The binder covered a largely helical face of a Streptococcus helix-turn-helix domain protein, where nonpolar side chains lie among polar and charged ones. Its first helix ran along this surface, with the other two helices and the N-terminal loop touching the margins. Nothing was measured in a laboratory: the structures and the effect of every change were computed.

Target sequence: MIERMELGEFYKELRLARKLKQSDVACAGLTASQLSKFELGQSMLSADKLILAIQGINMNFDEFGHKLNNYQESLHMQIGRKVVDRFAHQDIAGLEQLLEEVKQEQMAQTYRRLNAIVIKNAIHSLNKSYLLTEEDSEFLTRYLYAIESWT

Starting binder: SNLFFNYSPKLVDLPYFFFLINAIAQVLAELLDEKGVDSSEAVEKFNSKYDEIMEIFRKNGGDFSDEELDEMEDELVKPFKDLLKIFKKARKQ

The predicted pose of the binder on its target:
């Protein structure tokens, strides 16, 4: 099962953990109705309104960004059971279908790219002629350089 | 937390981790080859262990104890770290 990342749902969890109502967050630049639609995934907030929403739960942008990153890392790891199941059954067609589903996931592009590469590598492990694209290799190179503290 | 993704070593997604570090290892090998840096021994050790582990997962479907999974991870991560050390040294030159 692939879980969709939804920024509004993540924000709602943070607000509820701090025991705040939508009306406690609403202000001149951000109505309770706008916040409600955002939390339900029915609309997005502009950057200025998102900043107000974050400030409204007594959080700064650095703290929000850190928590969001941890949340997205947890979500992308959940695809592993699906990949292993299809790999164990030598189901290349099922892996290719899963690969198409990952392209539609509502999570950060970085995690979508990593999930896609994991699936492609599972296919490669069953069929050595299936290769990563040059774009995949370039992404992994940049990802590798961004994580300098390996070990 | 997990060095590679802030991931607990005992999470059920260990095969996901193995697929990912294999992809990274091949990129590392390509980058080192482009620099003229010999990594063949580390790459061969990694590839051999990776293929062994994937064969076991393909035949078993991932029904292992936490201890068995930890051992597989240790066996694969050691040659990966050797490859990564070669890369880090070559990058600083």
């Amino acid at each position: 099962m692939i879980e969709r990342m939804e920024l509004g749902e993540f924000y709602k969890e943070l607000r509820l953990a701090r025991k705040l109502k939508q009306s406690d967050v609403a202000c001149a630049g951000l109505t309770a109705s706008q916040l409600s639609k955002f939390e339900l995934g029915q609309s997005m907030l502009s950057a200025d309104k998102l900043i107000l929403a974050i400030q409204g739960i007594n959080m700064n942008f650095d703290e929000f960004g850190h928590k969001l990153n941890n949340y997205q890392e947890s979500l992308h790891m959940q695809i592993g059971r699906k990949v292993v199941d299809r790999f164990a059954h030598q189901d290349i067609a099922g892996l290719e279908q899963l690969l198409e589903e990952v392209k539609q996931e509502q999570m950060a592009q970085t995690y979508r790219r990593l999930n896609a590469i994991v699936i492609k590598n599972a296919i490669h492990s069953l069929n050595k002629s299936y290769l990563l694209t040059e774009e995949d290799s370039e992404f992994l190179t940049r990802y590798l350089y961004a994580i300098e503290s390996w070990t | 937390s997990n060095l590679f993704f802030n991931y607990s070593p005992k999470l059920v997604d260990l095969p996901y981790f193995f697929f990912l570090i294999n992809a990274i290892a091949q990129v590392l090998a390509e980058l080192l080859d482009e620099k003229g840096v010999d990594s063949s021994e580390a790459v061969e050790k990694f590839n051999s262990k990776y293929d062994e582990i994937m064969e076991i997962f393909r035949k078993n479907g991932g029904d292992f104890s936490d201890e068995e999974l930890d051992e597989m991870e240790d066996e694969l991560v050691k040659p990966f770290k050797d490859l990564l050390k070669i890369f880090k040294k070559a990058r600083k030159q």

All changes were made in the binder, and each design was compared with the working design, the best up to that point.

## Design 1: Y16F and A23Y

In helix 1, Y16 lay against target H76, I79, G80 and V118 and hydrogen-bonded to N115, while A23 touched N121. The pair was predicted to diminish binding sharply and was dropped. No reliable pose emerged, so the cause is uncertain: losing the hydroxyl at 16, crowding at 23, or both.

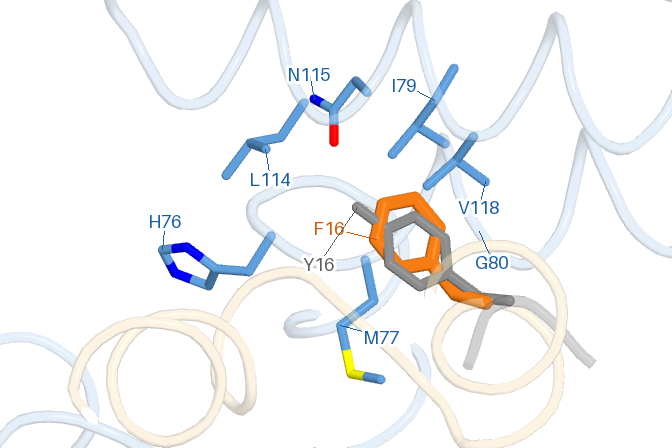
Y16F near target H76, N115 and V118, with the old side chain gray, the new one orange and target residues blue. Only one of the repeated predictions is pictured each time, with dashes for its possible hydrogen bonds; some don't hold up in repeat predictions, and the text doesn't count them.

## Design 2: M54D and R58F

Helix 2 residues M54 and R58 both rested on target F87, and R58 also reached Q90. Predicted affinity fell steeply, and neither change was kept. F58 still met F87, but D54 made no lasting contact, and binder Y50 lost its hydrogen bonds to N121 and S125. A carboxylate probably suits this aromatic patch poorly, though R58F may share the blame.

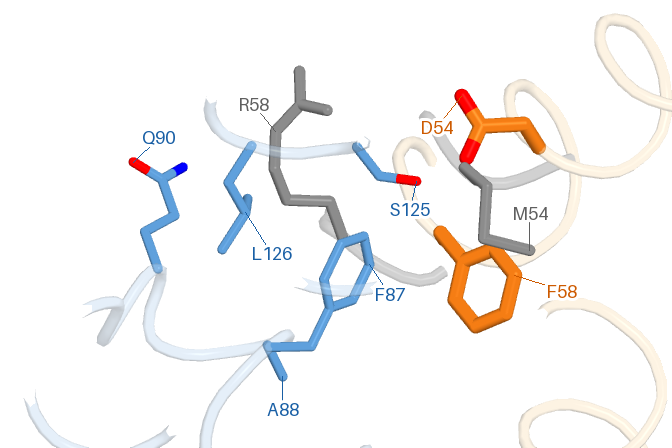
M54D and R58F near target F87 and Q90.

## Design 3: Y7F and D13G

Loop residue Y7 had no regular partner, while D13 in helix 1 touched target M77. The result was a better predicted binder and became the working design. F7 settled against H76, Y111 and L114, G13 gave up M77, and binder F4 gained a backbone hydrogen bond to Y143. A ring without its hydroxyl may be easier to bury, although glycine could also have helped the loop rearrange.

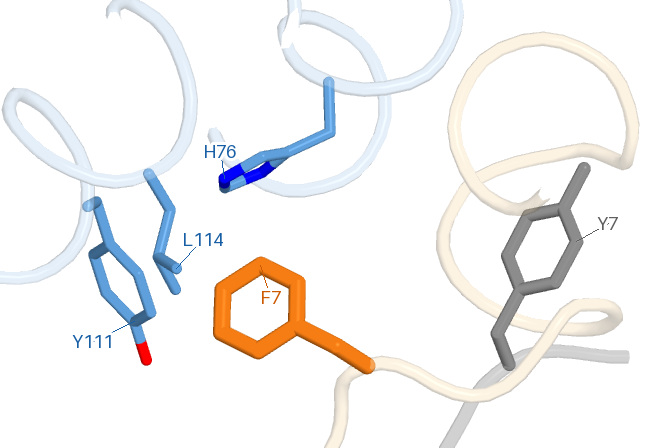
Y7F near target H76, Y111 and L114, with the old binder overlaid on the new pose.

## Design 4: P15M and M54I

P15 in helix 1 contacted target V84, and M54 in helix 2 contacted F87. Changing both was predicted to boost binding, and both were carried forward. Each kept its partner, but the pose shifted. Binder F4 left Y143, and F7 moved from H76 onto V84 and A88, its backbone hydrogen-bonding to R81. Removing a helical proline or reshaping the contact with F87 may have allowed a better fit.

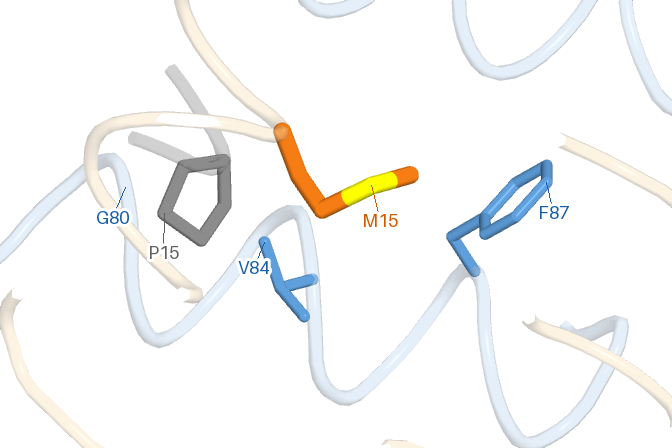
P15M near target G80, V84 and F87.

## Design 5: L3F and F17M

Neither loop residue L3 nor helix 1 residue F17 consistently touched the target. Predicted affinity barely moved, and the working design stood. The replacements also stayed off the interface, which probably explains the indifference.

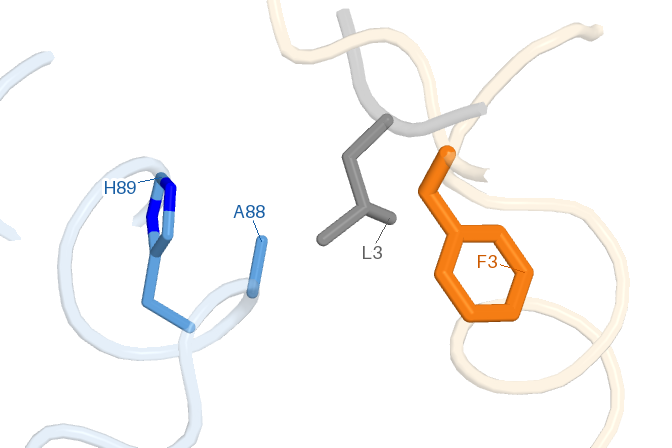
L3F near target A88 and H89.

## Design 6: Y50F and K88R

Y50 in helix 2 hydrogen-bonded to target N121 and S125, while K88 in helix 3 only grazed T151. The changes were predicted to be tolerated but were not adopted. F50 lost those bonds, and R88 formed a salt bridge with E148. Either the effects cancelled or neither mattered much.

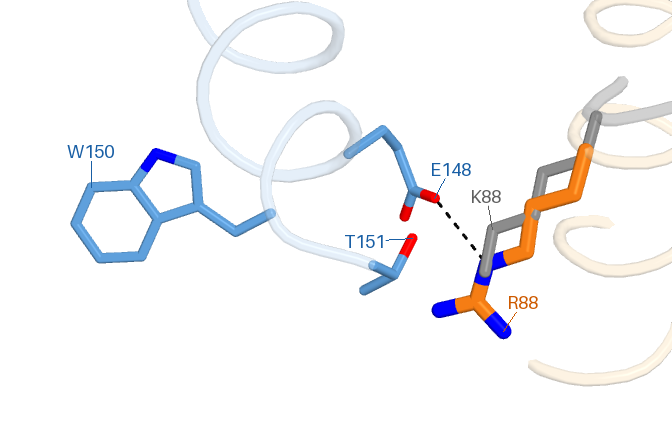
K88R near target E148, W150 and T151.

## Design 7: K88Y and R91H

Both sites lay in helix 3, where K88 brushed target T151 and R91 leaned on Y145. Expected affinity was about the same, so both were set aside. Y88 met E148 and hydrogen-bonded to the L144 backbone, while H91 hydrogen-bonded to Y145. Such peripheral bonds may do little more than replace bonds to water.

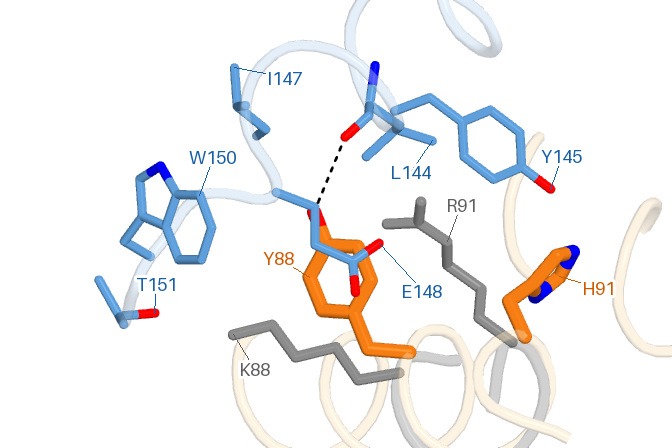
K88Y and R91H near target L144, Y145 and E148.

## Design 8: F17T and A23F

In helix 1, F17 had no stable target contact and A23 touched target N121. This was an equally good predicted binder, and the working design remained. T17 stayed clear, while F23 spread across I117, K120, N121, H124 and L132. Position 23 could thus hold a ring in this pose, which weakens crowding as the explanation for design 1.

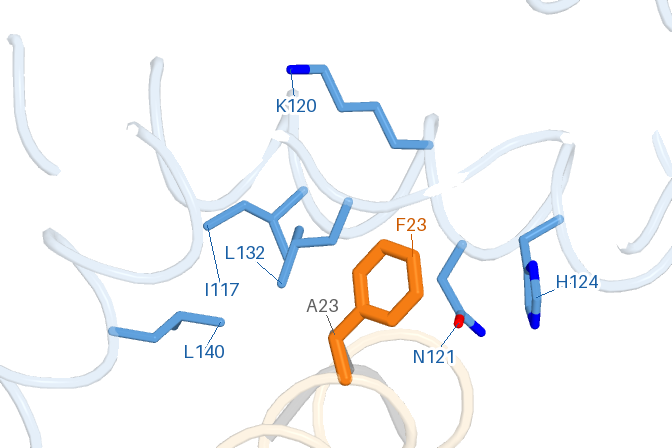
A23F near target I117, K120, N121, H124 and L132.

## Design 9: L3P and F57L

L3 in the loop had no target partner, whereas F57 in helix 2 covered target V84, F87 and A88. Predicted binding held level, and the pair was left behind. Neither new residue engaged the target, and binder R58 lost its hydrogen bond to Q90. However, binder F5 reached A88, and M15 and R58 reached F87, perhaps making up for the missing ring.

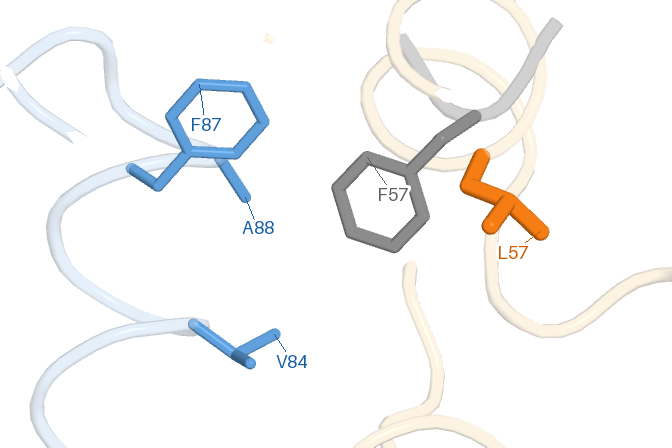
F57L near target V84, F87 and A88.

## Design 10: F7M and P9R

Loop residue F7 lay on target V84 and A88, and P9 in helix 1 touched M77. The pair was expected to leave affinity essentially unchanged and was not retained. M7 preserved the backbone bond to R81 and contacted V84 and D85, suggesting that another nonpolar side chain can serve here. R9 added a salt bridge to E73 without evident benefit.

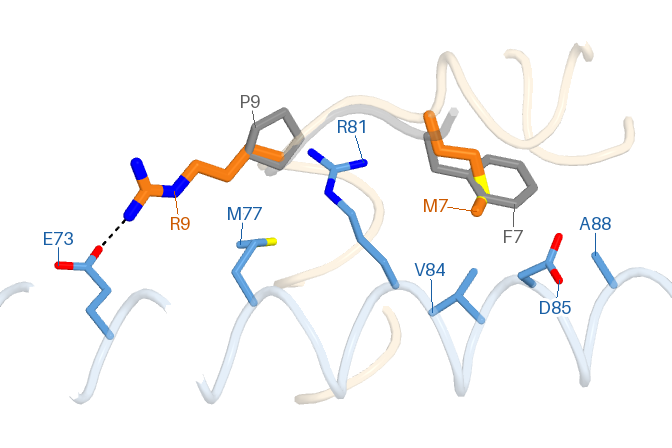
F7M and P9R near target E73, M77, R81, V84 and D85.

## Design 11: F80I and K88H

In helix 3, F80 no longer touched the target and K88 skimmed target T151. No real change in binding was predicted, so the working design stayed. I80 made no contact, H88 hydrogen-bonded to E148, and binder N22 lost its packing against N121. Again, reaching E148 brought no net gain.

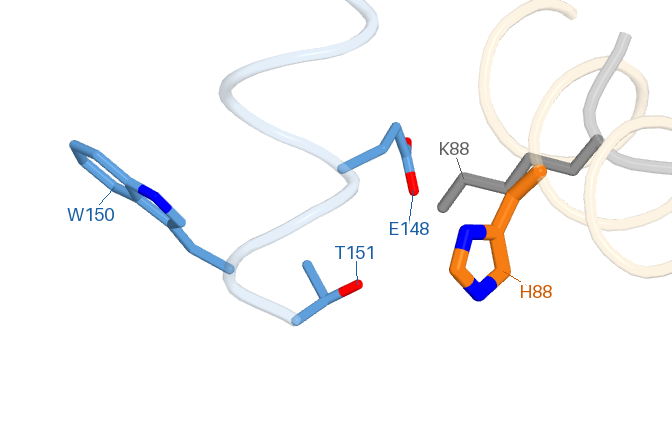
K88H near target E148, W150 and T151.

## Design 12: I21L and K88Y

I21 in helix 1 lacked a target partner, and K88 in helix 3 lay just within reach of target T151. These changes were predicted to be neutral and were discarded. L21 remained off the interface, and Y88 now rested on S149. Its different partners in design 7 suggest that it had no well-defined site.

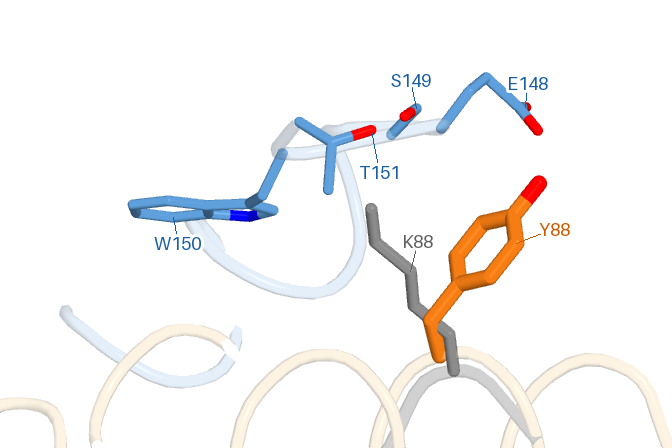
K88Y near target E148, S149 and T151.

## Design 13: Y16W and K88E

Y16 in helix 1 contacted target V118 and hydrogen-bonded to N115, while K88 in helix 3 scarcely met T151. Predicted affinity rose, making this the working design. W16 retained V118 and the N115 bond and added H76 and L114, whereas E88 made no lasting contact. Binder F7 also gained D85, and I24 gained L140. The larger indole, still able to donate a hydrogen bond, is the likelier contributor, though it was not tested alone.

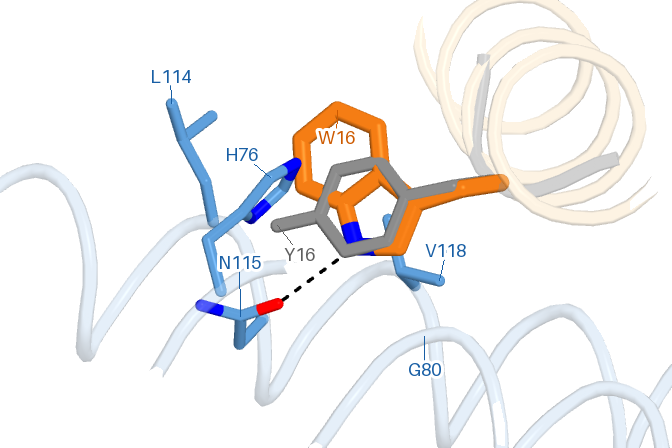
Y16W near target H76, L114, N115 and V118.

## Design 14: V27A and L31M

Further along helix 1, V27 sat against target S137 and L140, and L31 against T141. The substitutions were predicted to be tolerated, without displacing the working design. A27 kept both partners, while M31 only brushed T141 and Y145. This end of the helix seems to accept a looser fit.

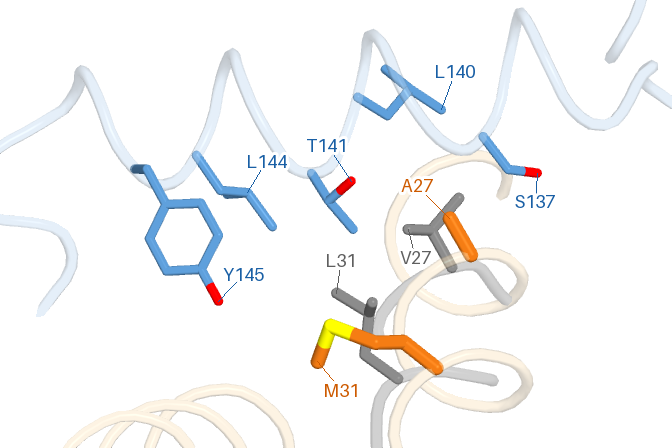
V27A and L31M near target S137, L140, T141 and Y145.

## Design 15: E30D and F80M

E30 in helix 1 lightly touched target S137, and F80 in helix 3 was off the interface. Expected affinity stayed much the same, and neither change was taken up. Neither replacement held a target contact, so little was probably at stake. A new hydrogen bond from binder R91 to the E148 backbone brought no apparent advantage.

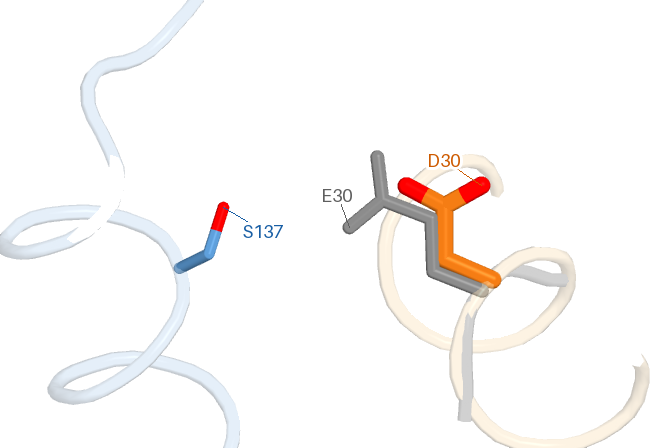
E30D near target S137.

## Design 16: P9I and F57L

P9 in helix 1 now only grazed target M77 and R81, while F57 in helix 2 covered V84, F87 and A88. This was a comparable predicted binder and was not kept. I9 remained marginal, L57 withdrew from the target, and binder F7 lost A88. Binder V12 gained V84, and M15 and R58 gained F87, again suggesting compensation by neighbors.

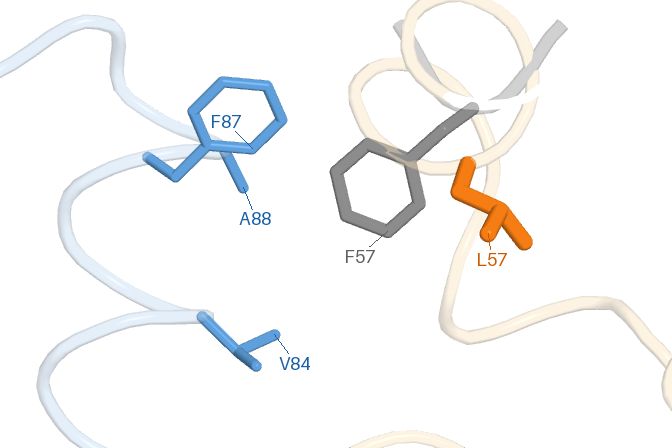
F57L near target V84, F87 and A88.

## What the target wants

Design 13 was the best overall and a far better predicted binder than the start. It carried Y7F, D13G, P15M, Y16W, M54I and K88E.

Final binder: SNLFFNFSPKLVGLMWFFFLINAIAQVLAELLDEKGVDSSEAVEKFNSKYDEIIEIFRKNGGDFSDEELDEMEDELVKPFKDLLKIFEKARKQ

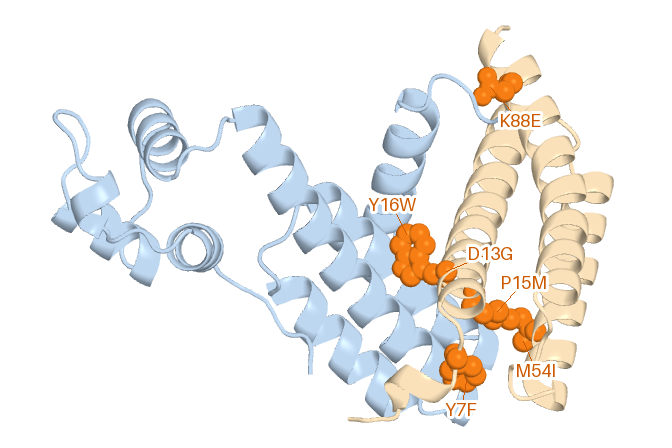
The final complex, with the target pale blue, the binder pale orange and the changed side chains as orange spheres.

The predictions favor an interface carried by helix 1, with a large aromatic hydrogen-bond donor at binder position 16, facing target L114, N115 and V118. Binder F19, L20, I24 and L28 supplied nonpolar packing from target V83 and F87 across to L144, and N22 hydrogen-bonded to N121. Of these, only position 16 was varied.

Around target V84 and F87, the predictions favor nonpolar side chains: phenylalanine or methionine at binder position 7, methionine at 15 and isoleucine at 54. Positions 23, 27, 31 and 57 accepted other nonpolar residues, and extra polar bonds from 9, 88 and 91 gave no net predicted gain. The combinations to avoid are Y16F with A23Y and M54D with R58F, which suggests caution about removing the donor at 16 or placing an acid against target F87.